The target is a peptidase M13 C-terminal domain-containing protein from Aphanomyces.

Target sequence: MVDYTMAMRAQSIAEQYGNFTAQSEVTGKVIGKVDGRLTLGETIADNGGVKASFRAYQEYIKTHESKYTKEAGEKLFFVSMVQPYCAKLKDPTLQLTLTDSHPPNRFRVFGALQNNFDFARVFQCQSGTFMNPNSKCILWE

Starting minibinder sequence: MSRRALRRLARYFEGALIFYVTRVLRTVLGLRPTPALKRRVRRAIALLAASKSVDEFYERMPRVDRRIYEAFESSERQ

This is the structural model for those sequences.
Amino acid sequence: MVDYTMAMRAQSIAEQYGNFTAQSEVTGKVIGKVDGRLTLGETIADNGGVKASFRAYQEYIKTHESKYTKEAGEKLFFVSMVQPYCAKLKDPTLQLTLTDSHPPNRFRVFGALQNNFDFARVFQCQSGTFMNPNSKCILWE
Amino acid sequence: MSRRALRRLARYFEGALIFYVTRVLRTVLGLRPTPALKRRVRRAIALLAASKSVDEFYERMPRVDRRIYEAFESSERQ
């Protein structure tokens, strides 16, 4: 039962990421699509890692002083998490990245945050929008 | 999912957790990550890497969550 359910949830993530289309930052033309199966290990790890880190952060601030309010700190968590992925890729590097085990930086952010209920809550994302789709790929819970 | 695939997945989780936890400690909490953090994350992930089935991997995930929290507390004291 769990094995079957886990396989279906992993396939959901592969399909989600496989629908991302990479476009040239210069021309806007399509370079290619993310390979959802090739990148599945890393995308599963991103989804789980963000979730676990956020839970640990939430528990930590319940009993320890923080410079920020709960709301500000939770927003800063997600801003901090995505900042390293802000670099734009030149077309040759983007083409190489599409054959790598990691999806391009932009789609690491989009995919993990689209599936995260806490992100949608913290930033008050309207239901059904690009960053808060109604259908979410949930591996754990 | 094979045991080899589960071990590979655990290694991906190790990398992701160290990266994201370190980011949070430094940028949100203003704390300095220590070698104890990495050791605690690696020990937590070792439980996942030793899993013999998808069922066992899934059952062990709550233990990983608890150990990540303990890594946060350990970092504050350092």

All structures and binding changes described here are a computational model's predictions, not experimental observations.

## Mutant 1: positions 12 and 65

If you make Y12A and D65E in this binder, predicted binding to the target goes up. In the binder's first helix, Tyr12 lies against target Gly41 and Glu42, while the small Ala12 touches only Glu42. In its third helix, Asp65 forms a salt bridge with target Arg55. The longer Glu65 pairs with target Lys51 instead, touches Ala52 and hydrogen-bonds to Trp140. The extra reach may help, though either edit could be responsible. Both carry forward into the template, the best design so far, on which each new mutant is built and against which it is judged.

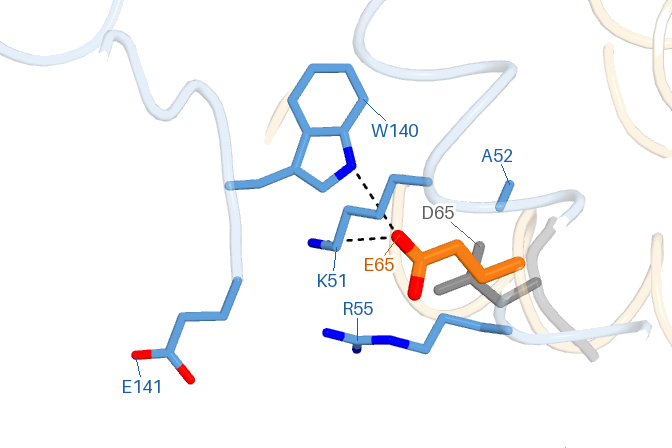
Binder edit D65E near target Lys51, Ala52, Arg55 and Trp140, with the old side chain gray, the new one orange and target residues blue. Each close-up shows one of several predicted models, with close polar atoms joined by dashes; a bond that most other predictions lack is treated as absent in the text.

## Mutant 2: positions 28 and 76

The V28H, E76R variant is predicted to have sharply reduced affinity. Binder Val28 rests on target Tyr57 and Leu76. His28 adds hydrogen bonds to the target backbone at Gly73, Leu76 and Phe77, and binder Arg76 reaches target His64, where Glu76 has no steady partner. However, binder Tyr20 and Thr27 each lose a hydrogen bond, and Glu65 its salt bridge. A polar ring may fit poorly in this greasy patch. The template stays.

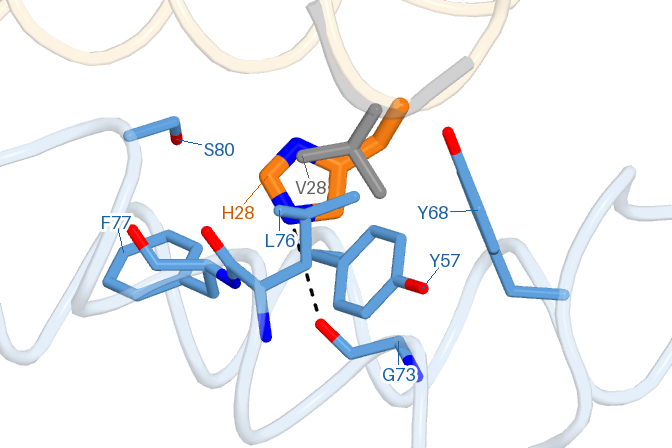
Binder edit V28H among target Tyr57, Gly73, Leu76 and Phe77.

## Mutant 3: positions 28 and 61

Making V28I and M61L weakens modelled affinity. Binder Ile28 extends valine's contacts to target Tyr68 and Phe77, and Leu61, in the third helix, meets target Trp140 as methionine does. Binder Glu65 loses its salt bridge to target Lys51. Even conservative swaps can cost something, perhaps through shape, and neither is kept.

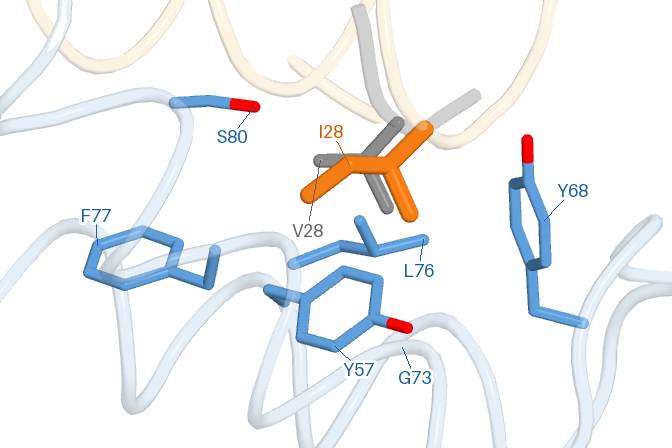
Binder edit V28I near target Tyr57, Tyr68, Leu76 and Phe77.

## Mutant 4: positions 9 and 19

Think of L9F with F19I as a major downgrade to predicted binding. In the template's first helix, Leu9 sits against target Gly41 and Ile44, and Phe19 against the target loop residues Pro84 and Tyr85. The mutant cannot be placed reliably on the target, so crowding at position 9 or loss of the ring at 19 remain guesses. Both edits are dropped.

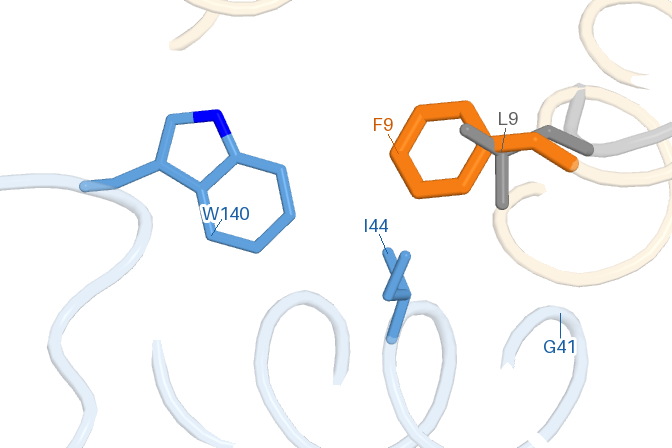
Binder edit L9F with target Gly41, Ile44 and Trp140.

## Mutant 5: positions 20 and 73

Together, Y20F and E73D render the modelled binder far less sticky. Binder Tyr20 lays its ring against target Gly49, Val50 and Met81 and hydrogen-bonds to Asp46 and Tyr85. Phe20 keeps those ring contacts but lacks the hydroxyl for either bond. Binder Asp73 gains a hydrogen bond to target His64, which Glu73 only grazes. The missing hydroxyl is the likelier cause, and the template is unchanged.

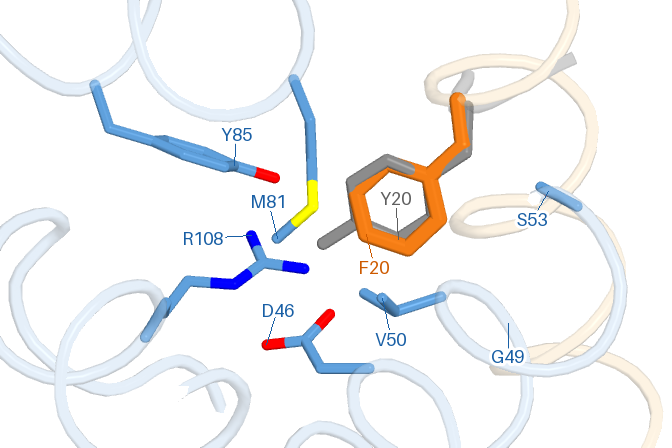
Binder edit Y20F among target Asp46, Gly49, Val50, Met81 and Tyr85.

## Mutant 6: positions 23 and 72

When R23Q and F72M are applied, binding is expected to strengthen. Like arginine, binder Gln23 hydrogen-bonds to the backbone of target Ser80 and touches Pro84, though it gives up the bond to Gln83. Binder Met72 covers the same target residues as phenylalanine, Ala56, Tyr57 and Tyr60, and its flexibility may let the third helix settle better. Along that helix, Tyr69 gains a hydrogen bond to target Thr63, Glu73 closes on target His64, and Glu65 switches from target Lys51 to Arg55. The credit cannot be divided, and both edits join the template.

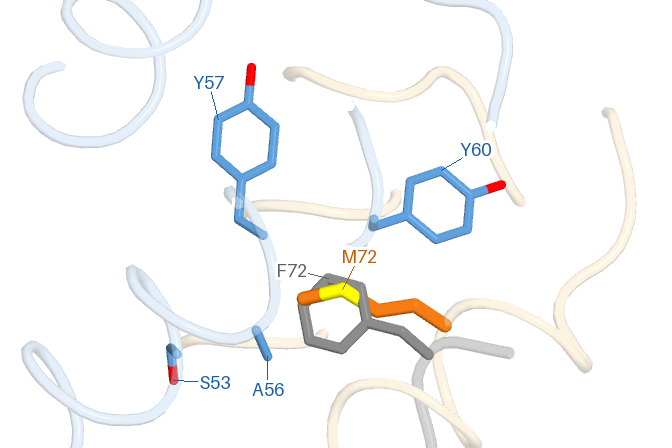
Binder edit F72M beside target Ala56, Tyr57 and Tyr60.

## Mutant 7: positions 28 and 55

If you make V28I and D55E, predicted binding falls steeply. Binder Ile28 again adds contacts with target Tyr68 and Phe77. Binder Asp55, in the third helix, touches target Val2, whereas Glu55 makes a backbone hydrogen bond with target Asp3 and brings its own negative charge close to that residue's. Repulsion may compound a poor fit at position 28. Neither edit is kept.

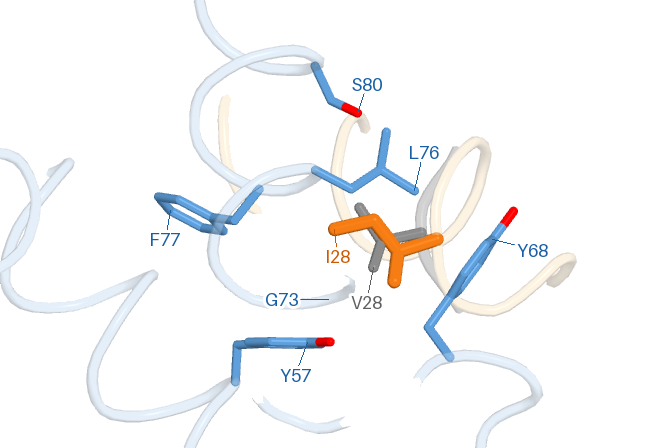
Binder edit V28I with target Tyr57, Tyr68, Leu76 and Phe77.

## Mutant 8: positions 20 and 73

The Y20W, E73W variant has much lower computed affinity. Binder Trp20 touches the same target residues as tyrosine but makes no hydrogen bond to Asp46. Binder Trp73 meets target Tyr60 and His64 just as glutamate does, while binder Tyr69 loses its bond to target Thr63. As with Phe20, an aromatic ring alone seems insufficient. The template stands.

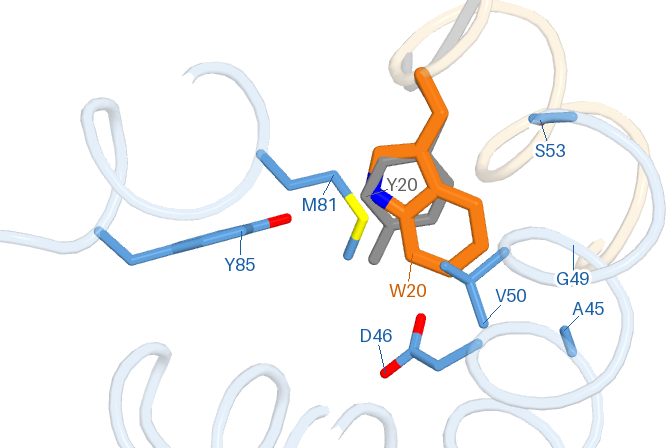
Binder edit Y20W among target Asp46, Gly49, Val50 and Met81.

## Mutant 9: positions 28 and 61

Making V28A and M61R greatly weakens predicted affinity. Binder Ala28 still touches target Leu76 but no longer reaches Tyr57. Binder Arg61 keeps contact with target Trp140 while putting a charge where a nonpolar side chain sat, and binder Gln23 loses its bond to the target Ser80 backbone. Smaller and larger replacements for Val28 have now both fared poorly, suggesting a close fit, although each came with another edit. Both edits are discarded.

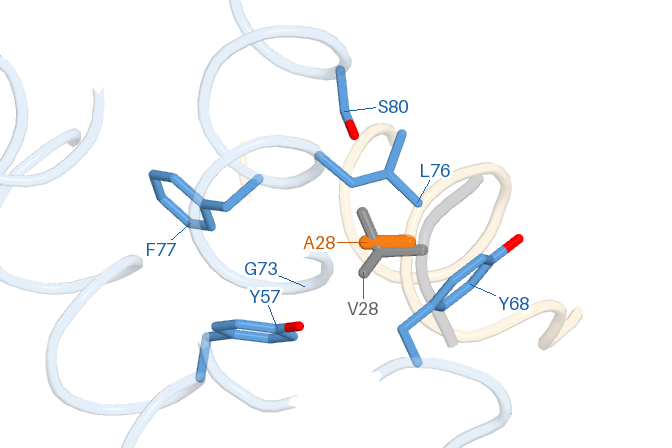
Binder edit V28A near target Tyr57 and Leu76.

## Mutant 10: positions 13 and 61

Think of F13L with M61P as a large downgrade to modelled binding. Binder Phe13 spreads across Ile44, Ala45 and Gly48 on a target helix, while Leu13 reaches only Ala45. Binder Pro61 still touches target Trp140, but proline lacks a backbone NH and may distort the third helix. Consistent with that, binder Tyr58 leaves target Leu139 and Glu65 loses its salt bridge. The template stays.

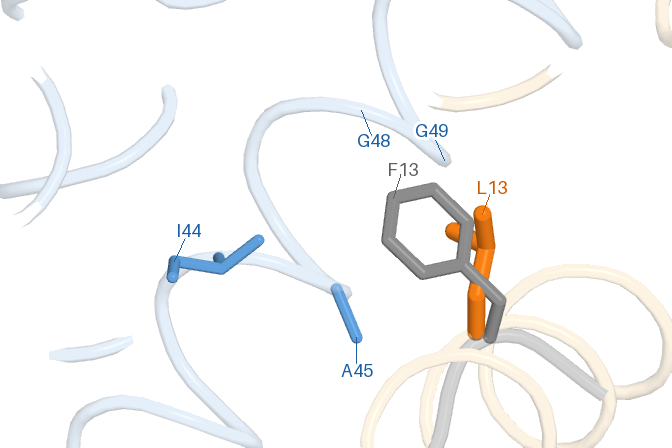
Binder edit F13L beside target Ile44, Ala45 and Gly48.

## Mutant 11: positions 19 and 24

Together, F19W and V24M make the binder less sticky in the prediction. Binder Trp19 keeps contact with target Pro84 and Tyr85 and adds a hydrogen bond to the latter. Binder Met24, like valine, meets target Tyr57 and Phe77. Between them, binder Gln23 loses its hold on target Ser80 and Pro84, so the added bulk may displace this stretch of helix. Neither edit carries forward.

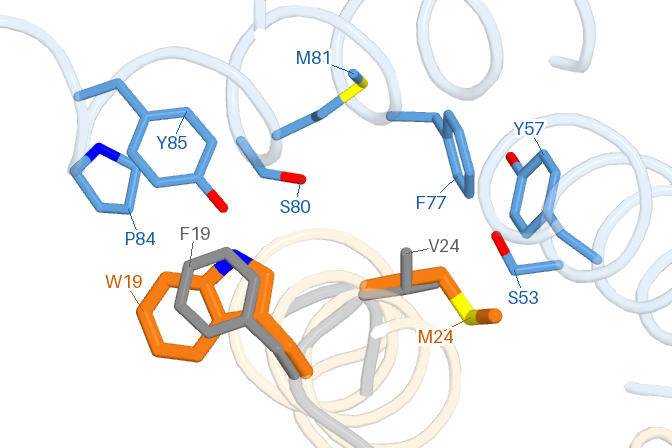
Binder edits F19W and V24M near target Tyr57, Phe77, Pro84 and Tyr85.

## Mutant 12: positions 16 and 65

When A16L and E65I are applied, binding is expected to weaken greatly. Binder Leu16 faces target Ala45, as alanine does, but needs more room. Binder Ile65 trades the salt bridge with target Arg55 for contacts along Ala52, Ser53 and Ala56. The pose shifts, and binder Leu9 and Ala12 lose touch with target Gly41, Ile44 and Glu42, as though Leu16 were propping the helices apart. The template is retained.

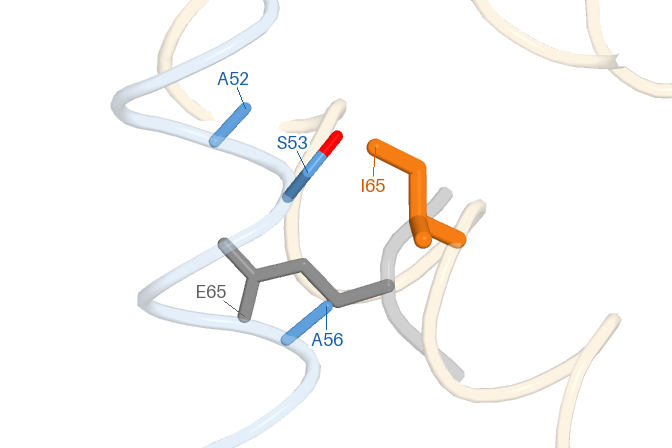
Binder edit E65I near target Ala52, Ser53 and Ala56, with the old binder laid onto the new pose.

## Mutant 13: positions 23 and 73

If you make Q23H and E73H, computed binding drops sharply. Binder His23 preserves glutamine's contacts with target Ser80 and Pro84, and binder His73 preserves glutamate's with target Tyr60 and His64. Binder Thr27 does lose its hydrogen bond to target Ser80, and Ala12 leaves target Glu42, but the contacts do not clearly explain so large a loss. Both edits are dropped.

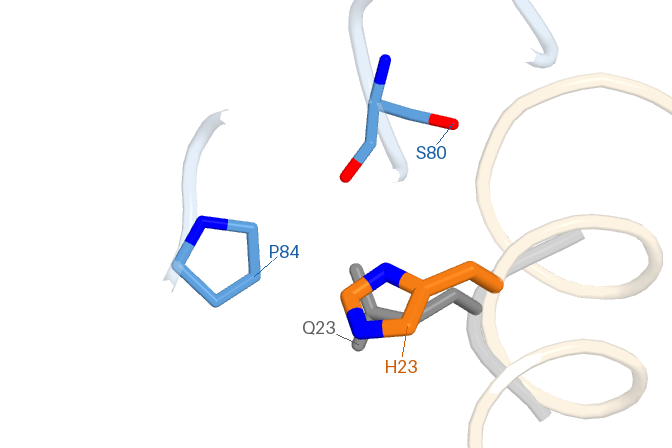
Binder edit Q23H beside target Ser80 and Pro84.

## Mutant 14: positions 31 and 61

The L31E, M61V variant is predicted to reduce affinity. In a binder loop, Leu31 only brushes target Tyr60, whereas Glu31 hydrogen-bonds to it. Binder Val61 still meets target Trp140, but binder Tyr58 loses target Leu139. Valine is short, branched and less suited to helices, so it may be a poor substitute for flexible methionine. The template is unchanged.

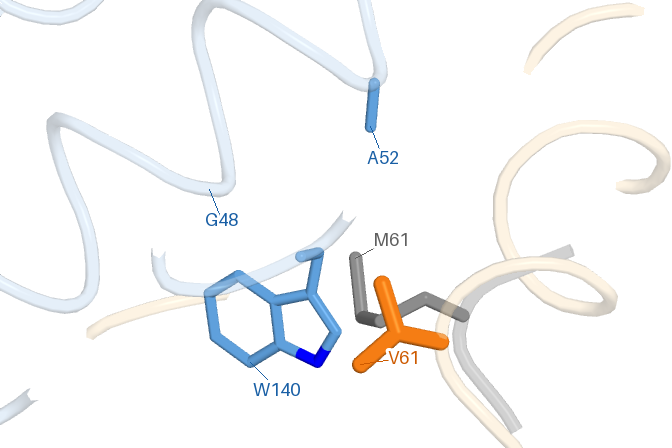
Binder edit M61V near target Gly48, Ala52 and Trp140.

## Mutant 15: positions 9 and 20

Making L9I and Y20E severely weakens predicted affinity. No trustworthy arrangement of the complex emerges, so the new contacts are unknown. Binder Ile9 alters the shape offered to target Gly41 and Ile44. Binder Glu20 replaces tyrosine's ring with a negative charge that would plausibly repel target Asp46. Neither edit is kept.

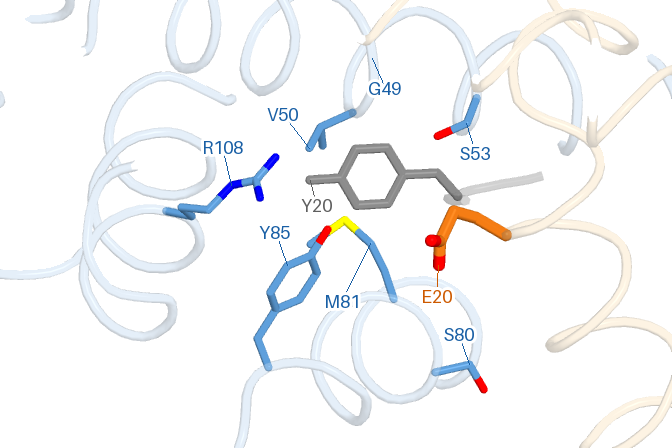
Binder edit Y20E with target Gly49, Val50, Met81 and Tyr85.

## Mutant 16: positions 19 and 65

Think of F19Y with E65R as a steep downgrade to computed binding. Binder Tyr19 keeps phenylalanine's contacts and adds a hydrogen bond to the backbone of target Met81, though binder Gln23 leaves target Pro84. Binder Arg65 lies against target Arg55, replacing a salt bridge with neighboring positive charges, a likely source of the loss. The template stands.

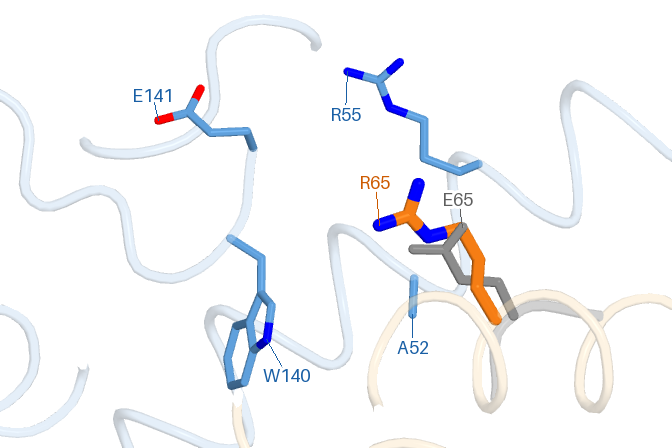
Binder edit E65R near target Ala52, Arg55 and Trp140.

## Mutant 17: positions 13 and 27

Together, F13L and T27S leave the modelled binder less sticky. Binder Leu13 reaches target Ala45 and Gly48 but again misses Ile44. Binder Ser27 only skims target Leu76 and Ser80, losing threonine's hydrogen bond to Ser80. Serine also has a hydroxyl, so threonine's methyl may help hold that group in position. Both edits are discarded.

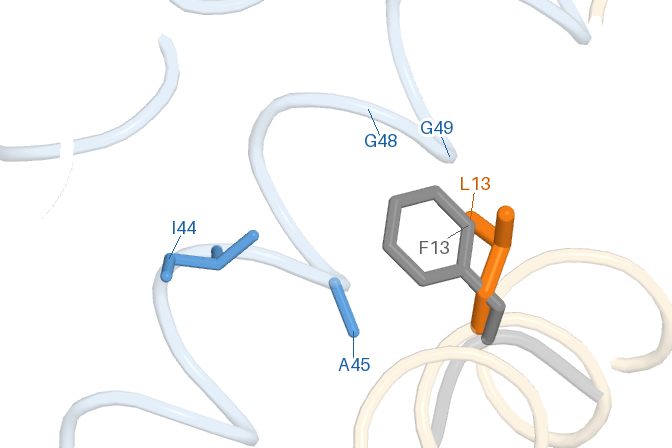
Binder edit F13L with target Ile44, Ala45 and Gly48.

## Mutant 18: positions 9 and 17

When L9M and L17I are applied, binding is expected to weaken. Binder Met9 leaves target Gly41 and Ile44 for Met6. Binder Leu17 sits against target Gly49, whereas Ile17, which branches closer to the backbone, makes only glancing contact there. Leucine's shape seems to suit these spots, where glycines expose the target's backbone. The template stays.

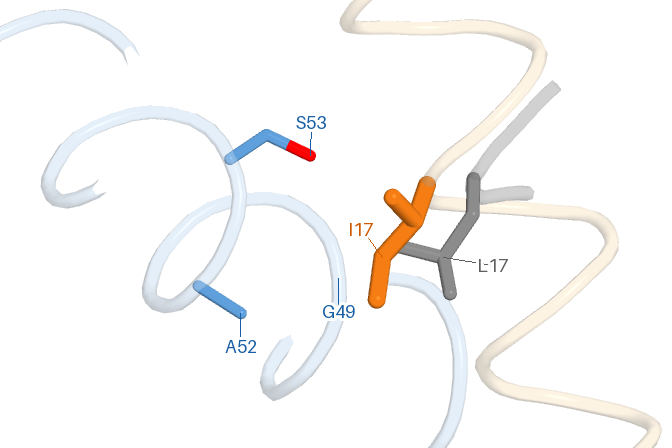
Binder edit L17I near target Gly49, Ala52 and Ser53.

## Mutant 19: positions 55 and 65

If you make D55T and E65I, predicted binding stays about the same. Binder Thr55 keeps contact with target Val2 and gains hydrogen bonds with Asp3. Binder Ile65 gives up the salt bridge but lies against target Ala52, Arg55 and Ala56. The edits may offset each other, yet the bridge appears dispensable, which points toward A16L as the main problem in mutant 12. With no clear gain, the template is retained.

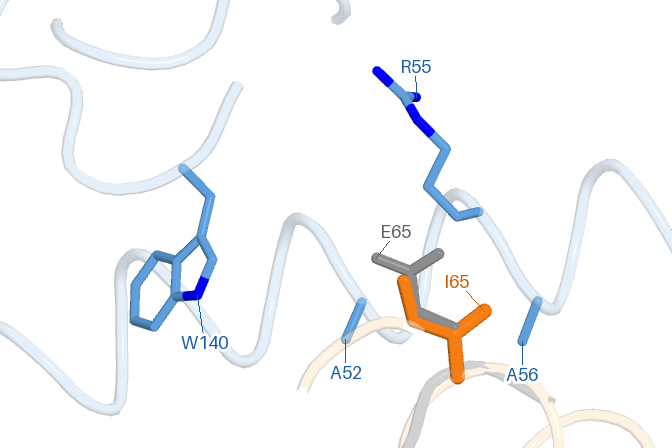
Binder edit E65I beside target Ala52, Arg55 and Ala56.

## What the predictions favor

The best design overall is mutant 6, which carries Y12A, D65E, R23Q and F72M and is confidently modelled on the target, with better predicted binding than the start.

Final sequence: MSRRALRRLARAFEGALIFYVTQVLRTVLGLRPTPALKRRVRRAIALLAASKSVDEFYERMPRVERRIYEAMESSERQ

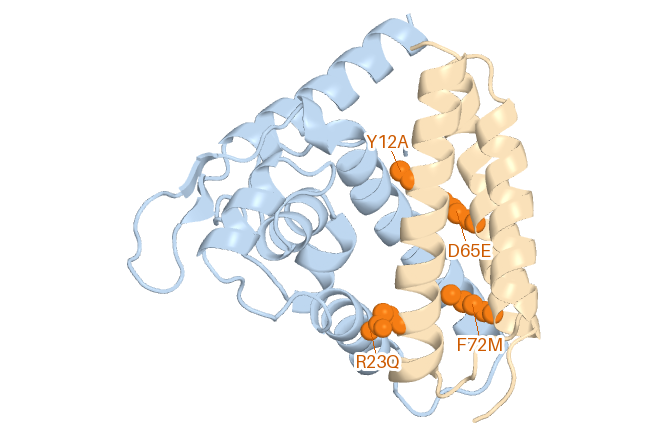
The final complex, with the target pale blue, the binder pale orange and side chains that differ from the start as orange spheres.

Because edits came in pairs, preferences at single positions are inferences. On the binder's first helix, the predictions favor Leu9, Phe13 and Leu17 covering the target helix from Gly41 to Gly49, with small alanines at 12 and 16. Tyr20 appears central, offering a ring to target Val50 and Met81 and a hydroxyl to Asp46. Phe19 suits the target's Pro84 and Tyr85 loop, Gln23 and Thr27 supply hydrogen bonds to target Ser80, and compact valines at 24 and 28 fit the patch formed by target Tyr57, Leu76 and Phe77.

On the third helix, the predictions favor Tyr58 and flexible Met61 against target Trp140, and Tyr69, Met72 and Glu73 around target Tyr60. Glutamate suits binder position 65, opposite target Arg55, though isoleucine is tolerated alongside Thr55.

They disfavor like charges near target Asp3, Asp46 or Arg55, proline within the third helix, and extra bulk at binder positions 16, 24 and 28. Above all, they favor preserving the fit along both helices, since a new local contact often comes with losses elsewhere.